Student: The target is a hexosyltransferase from Eutheria, possibly a single domain of it, with the sequence: MLAWLDEHVAFEFVLKADDDSFARLDAVLAELRARDPARRRRLYWGFFSGRGRVRPGGRWREAAWQLCDYYLPYALGGGYVLSADLVRYLRLSREYLRAWHSEDVSLGAWLAPVDVQREHDPRFDTEYKSRGCNNQYLVTHKQSLEDMLEKHRTLTHEGRLCKREVQLRLSYVYDWSAPPSQCCQRKEGIP

The starting minibinder is: ERRIRVEVEVEDEEEEVEVEVEVDENGNRAFLWVRNDDDDGDDYEVYIVIDLDGEIKVYVFRRR

Predicted starting complex, target first:
Amino acid sequence: MLAWLDEHVAFEFVLKADDDSFARLDAVLAELRARDPARRRRLYWGFFSGRGRVRPGGRWREAAWQLCDYYLPYALGGGYVLSADLVRYLRLSREYLRAWHSEDVSLGAWLAPVDVQREHDPRFDTEYKSRGCNNQYLVTHKQSLEDMLEKHRTLTHEGRLCKREVQLRLSYVYDWSAPPSQCCQRKEGIP
Amino acid sequence: ERRIRVEVEVEDEEEEVEVEVEVDENGNRAFLWVRNDDDDGDDYEVYIVIDLDGEIKVYVFRRR
Repeated sequence: MLAWLDEHVAFEFVLKADDDSFARLDAVLAELRARDPARRRRLYWGFFSGRGRVRPGGRWREAAWQLCDYYLPYALGGGYVLSADLVRYLRLSREYLRAWHSEDVSLGAWLAPVDVQREHDPRFDTEYKSRGCNNQYLVTHKQSLEDMLEKHRTLTHEGRLCKREVQLRLSYVYDWSAPPSQCCQRKEGIP
Repeated sequence: ERRIRVEVEVEDEEEEVEVEVEVDENGNRAFLWVRNDDDDGDDYEVYIVIDLDGEIKVYVFRRR
């Protein structure tokens, strides 16, 4: 799909989301506008998976992943942003690229040898299980219709995303100076 | 110029995926929610292309 977009659509950025997502388009656009031009190039922005040990079996298995015992860094598939130059790279390289089962894992691997500006952002609530609700969240997924309607109401009438902030699970920042196997300690105070 | 404008471009229009977009009267606020009313287990991916001038287009594709 990313290659199709590069071929048929003119754009500067793409936000990929899931079919059960709520996204604050105005906030995402505001963040992109606030970046210096240098920080808009080669951008891969989302919530990055760390300590992702490869599973040979089960629902999320990647039996064909034989690169190492851990995944290369990837933004979780529930929401991430790519700049158009990276999408162009993927289209032009596609005949050489190997795909794995998971779209987000594959994207992380395809971008691994590229001089990419990876930006980890806890305001993407895109882990398999939601961390709850924080008024700073830009994208959240696995939302029921009731969850989405509540967020719509609260944003419209009160100007905030969450009726009540709840932290169901701790979050983390990503340490890019260490291998993926050593990053991503969860701690308090992170959305 | 800075006003947010959103257009939805559904590639497969008989789908059980519903895309809702809210843009306020001044084009300053915008949010999107997608729901899959799917009883057959199909998954979809949503791609939102963005220009800094506020033009946004939404594409929905079935995941295979």

Tutor: Every structure and binding outcome discussed here is computed rather than measured.

Student: What does A30E/F31N/L32K/I48M do to the binder?

Tutor: It ranks far lower than the start. Binder residues 30, 32 and 48 originally make backbone hydrogen bonds to the target, while binder Phe31 rests against target Phe22, His152 and Leu155. The mutant has no reliable predicted placement. Making three neighboring nonpolar strand residues polar may be responsible, but no substitution is isolated.

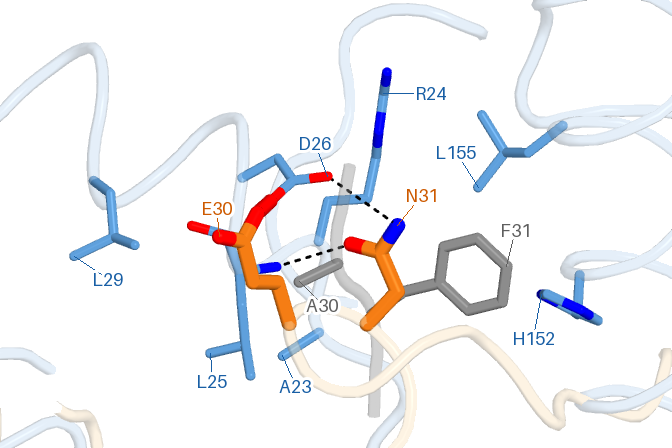
F31N and A30E near target Leu25, Asp26, His152 and Leu155, with old side chains gray, new ones orange and target residues blue. Throughout, dashed lines are the polar contacts of just the one model drawn; the text follows the consensus of the predictions, so the two can differ.

Student: And Y47F/L52P?

Tutor: Predicted affinity decreases sharply. Binder Phe47 keeps the tyrosine's contacts. Binder Leu52, in a loop, lies against target Glu12, Phe13, Leu32, Arg33 and Arg40, and its backbone hydrogen-bonds to Glu12 and Arg33. Proline, which lacks a backbone NH, retains only the packing on Glu12.

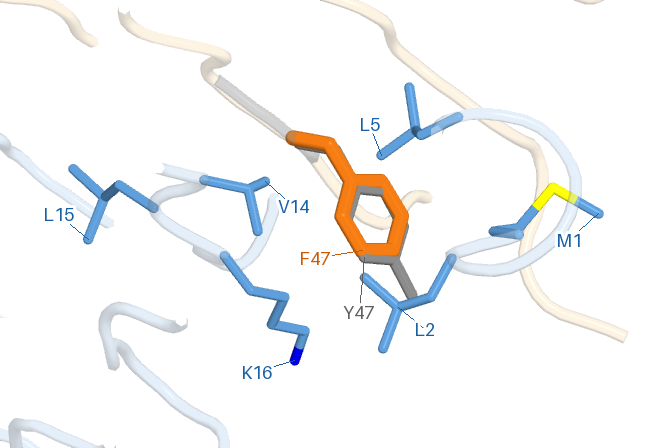
Y47F beside target Met1, Leu2, Leu5, Val14 and Lys16.

Student: What about Y47F alone?

Tutor: It ranks about level with the start. Either ring covers target Met1, Leu2, Leu5, Val14 and Lys16, so the hydroxyl seems dispensable. That points to L52P as the previous mutant's problem.

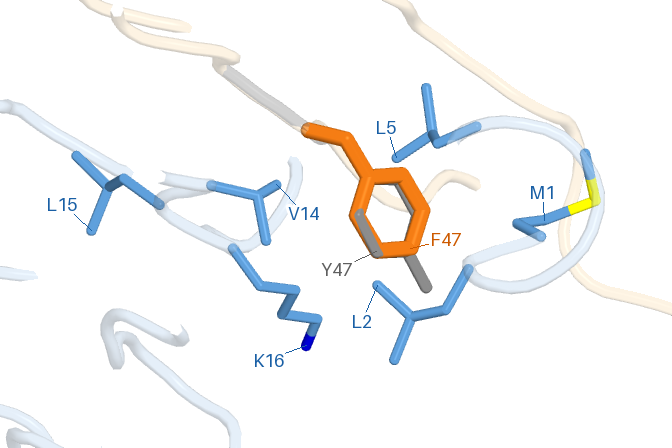
Y47F with target Met1, Leu2, Leu5, Val14 and Lys16.

Student: How does E22K/F31H/L52A/F61E fare?

Tutor: The calculation disfavors it. Binder Lys22 still touches target His152, and binder His31 adds a hydrogen bond to that residue. However, binder Ala52 only grazes target Glu12, and binder Glu61 loses the phenylalanine's contact with target Trp4. Lost packing may outweigh the new bond.

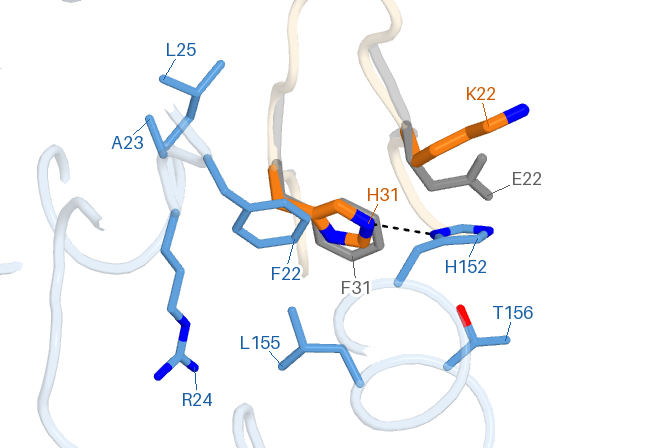
F31H and E22K near target Phe22, His152 and Leu155.

Student: What happens with L32V?

Tutor: It is inferior by the score. Like the leucine, binder Val32 pairs with the backbone of target Ala23 and touches target Leu25, so its own contacts do not explain the drop. Farther along the strand, binder Val34 and Asn36 lose backbone bonds to target Ser21 and Asp19, suggesting disturbed pairing.

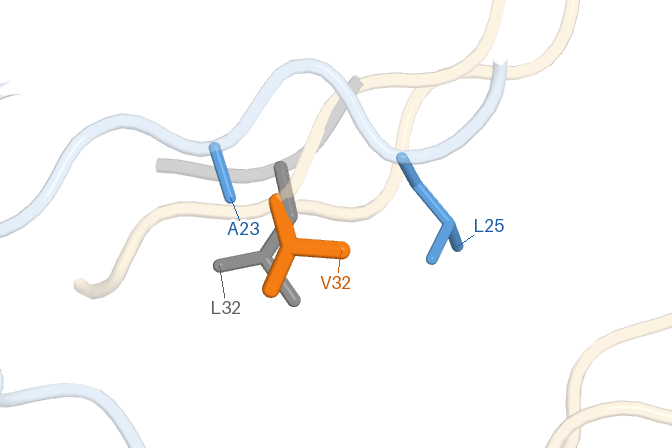
L32V next to target Ala23 and Leu25.

Student: And L32H/L52Q?

Tutor: This is expected to hurt greatly, and the binder shifts on the target. Binder His32 leaves target Ala23 and Leu25 for Phe22 and Met148, while binder Gln52 merely brushes target Glu12. Both sites probably prefer leucine's nonpolar bulk, though their effects cannot be separated here.

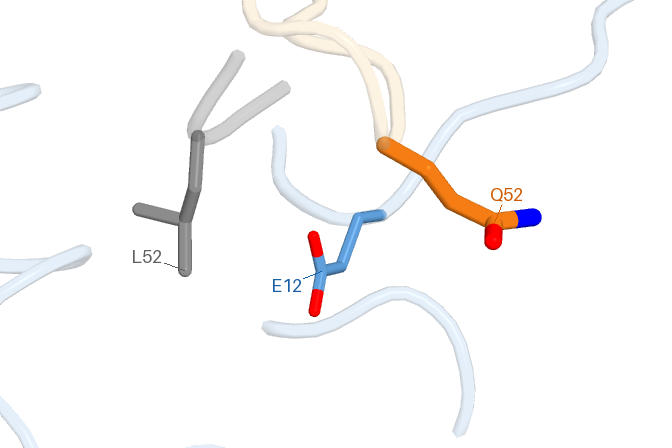
L52Q near target Glu12, with the old binder overlaid on the new pose.

Student: What does A30L do?

Tutor: It ranks far below the start. The backbone of binder Ala30 hydrogen-bonds to target Leu25 and Asp26. Leucine adds packing on Leu25 but loses the bonds to Asp26, and binder Ile4 also parts from Asp26. I infer that close backbone pairing here needs a small side chain.

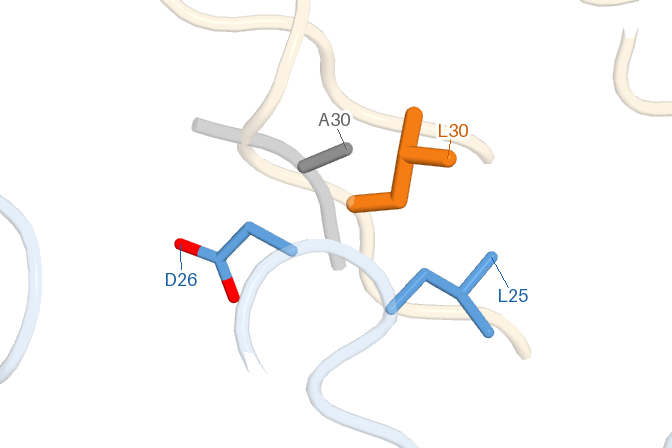
A30L beside target Leu25 and Asp26.

Student: How about E22K/D51R?

Tutor: Predicted affinity increases, making this the running best. Binder Asp51 hydrogen-bonds to the backbone of target Glu12, but puts two negative charges close together. Arginine gives up the bond and removes the clash, lightly touching target Ala10, Phe11, Glu12 and Leu29. Binder residue 22 stays against target His152. Relieved repulsion is plausible, but either substitution could contribute.

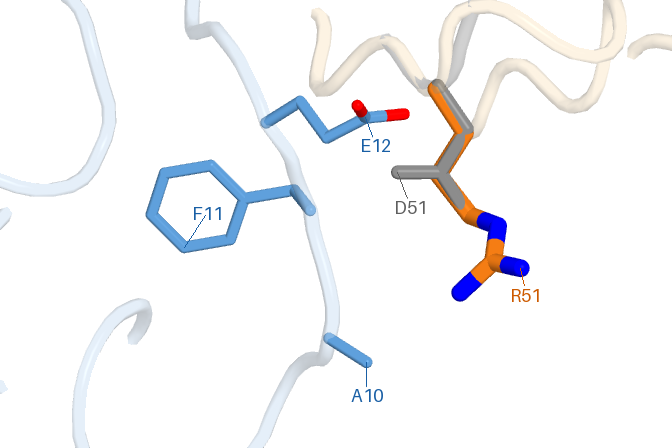
D51R near target Ala10, Phe11 and Glu12.

Student: With those carried forward, what does W33G/G41N/Y47I/F61L do?

Tutor: It ranks roughly alongside the running best and is not kept. Binder Gly33 loses most of the tryptophan's packing on target Phe22, Leu145 and Met148. Binder Ile47 and Leu61 retain only target Met1, and binder Asn41 has no lasting contact. The contacts do not explain why so much lost packing costs so little.

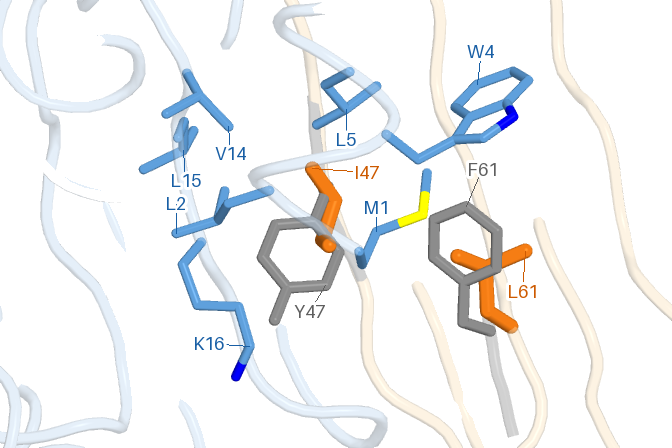
Y47I and F61L near target Met1, Trp4, Leu5 and Val14.

Student: And V34A?

Tutor: The calculation disfavors it relative to the running best. Binder Ala34 still touches target Asp19 and pairs with the backbone of target Ser21, so those contacts give no clear reason. Valine's stronger preference for strands may matter.

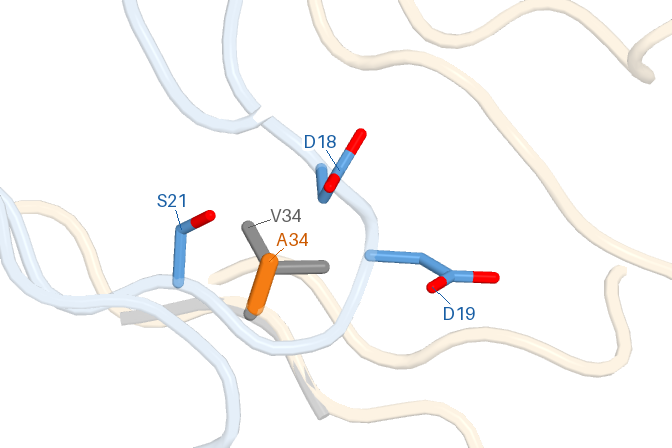
V34A with target Asp18, Asp19 and Ser21.

Student: What about F31W?

Tutor: It is superior by the score and becomes the running best. Binder Trp31 keeps the phenylalanine's contacts with target Phe22 and Leu155, reaches Thr156 and hydrogen-bonds to His152. Its larger ring, carrying an NH donor, appears to suit this partly polar patch. Histidine here also bonded to His152 in a lower-ranking mutant, so that bond alone guarantees nothing.

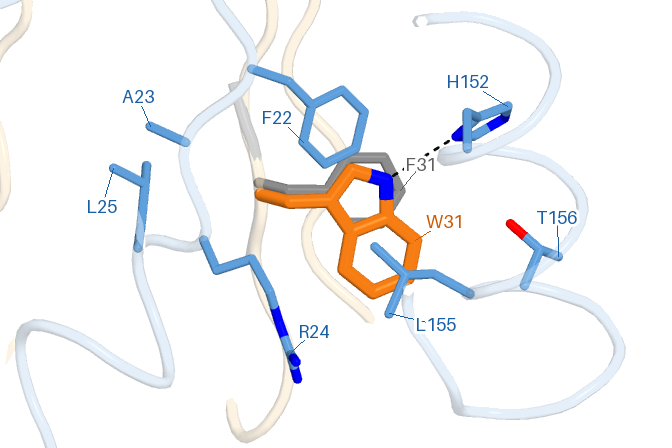
F31W among target Phe22, His152, Leu155 and Thr156.

Student: How does W33Y/Y47F compare with that?

Tutor: Predicted affinity is essentially unchanged, so the running best stands. Binder Tyr33 covers target Phe22, Met148 and His152 as the tryptophan does, and binder Phe47 preserves its neighbors too. These aromatic exchanges seem tolerated.

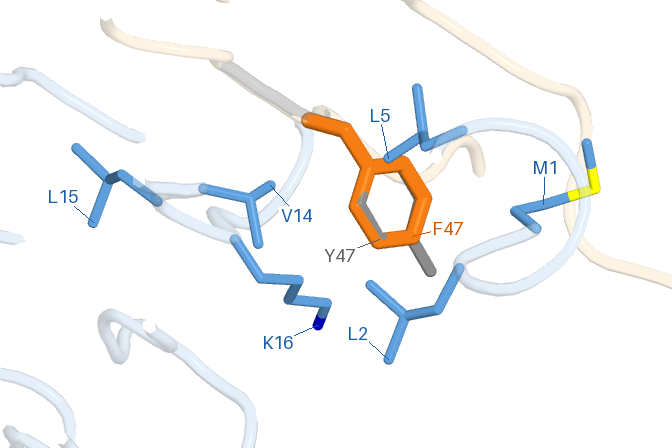
Y47F against target Met1, Leu2, Leu5, Val14 and Lys16.

Student: And N28D?

Tutor: It is expected neither to help nor to hurt, and is left out. This binder loop residue hardly reaches target Asp26 in either form, probably too little for the added charge to matter.

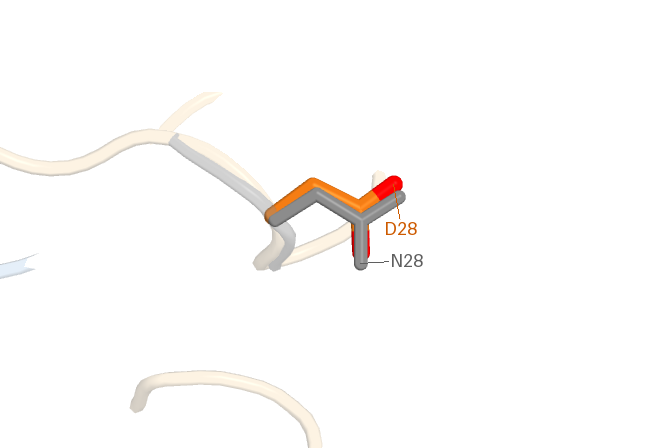
N28D, with no target residue near enough to be drawn.

Student: What does R35K/E45D/V49F/F61R do?

Tutor: The calculation favors it, and it is the new running best. Binder Lys35 keeps packing on target Leu145 and Met148 and gains a salt bridge to Asp20. Binder Asp45 forms one with target Lys16, although acidic Asp18 and Glu103 lie nearby. Binder Phe49 adds target Val9 to the valine's contacts with Leu5, Phe11 and Val14. Binder Arg61 keeps target Met1 but loses Trp4. Charge pairing and fuller packing may both help, but no single substitution can take the credit.

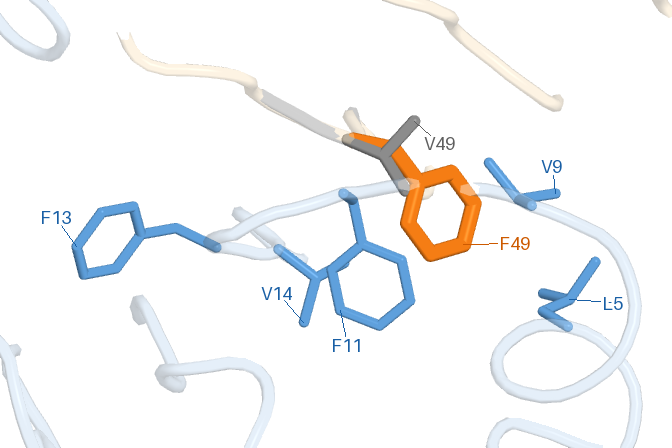
V49F among target Leu5, Val9, Phe11 and Val14.

Student: And Y47F in this background?

Tutor: It ranks about the same, so the tyrosine stays. Binder Phe47 keeps target Val14 and Lys16 but lets go of Met1, Leu2 and Leu5, apparently at little cost.

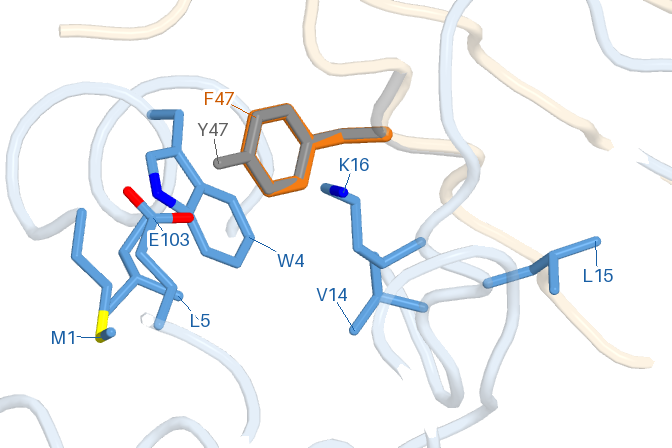
Y47F near target Met1, Leu5, Val14 and Lys16.

Student: Which design is best overall?

Tutor: The one carrying E22K/F31W/R35K/E45D/V49F/D51R/F61R, which ranks far higher than the start and has a confidently predicted interface: ERRIRVEVEVEDEEEEVEVEVKVDENGNRAWLWVKNDDDDGDDYDVYIFIRLDGEIKVYVRRRR

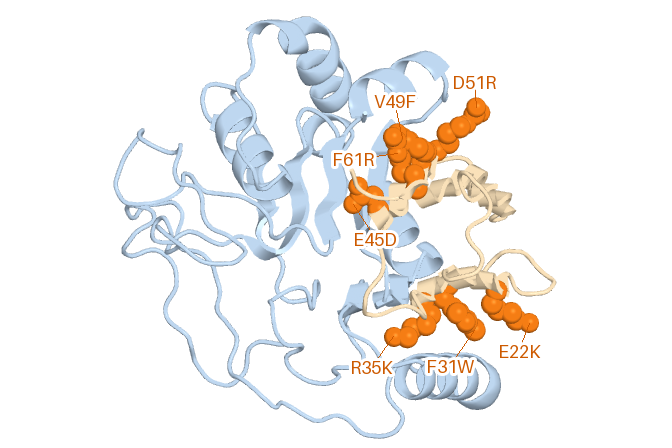
The final complex, with the target pale blue, the binder pale orange and side chains that differ from the start as orange spheres.

Student: So what does this target want from a binder?

Tutor: The predictions favor two binder strands, around residues 30–36 and 44–50, pairing their backbones with target residues 12–26. On the first, they favor small Ala30, Trp31 against target Phe22 and His152, Leu32 against target Leu25, and Val34. Binder Leu52 appears to anchor the loop beside target Phe13 and Leu32.

The favored combinations also put binder Phe49 on the nonpolar patch around target Phe11, Lys35 by target Asp20, Asp45 by target Lys16, and Arg51 in place of an acid near target Glu12, though none is tested alone. Binder positions 28, 33 and 47 look more forgiving.

The calculations argue against bulk at binder position 30 and smaller side chains at 32 or 34. Every mutant with a polar residue at 32, or without Leu52, also ranks lower.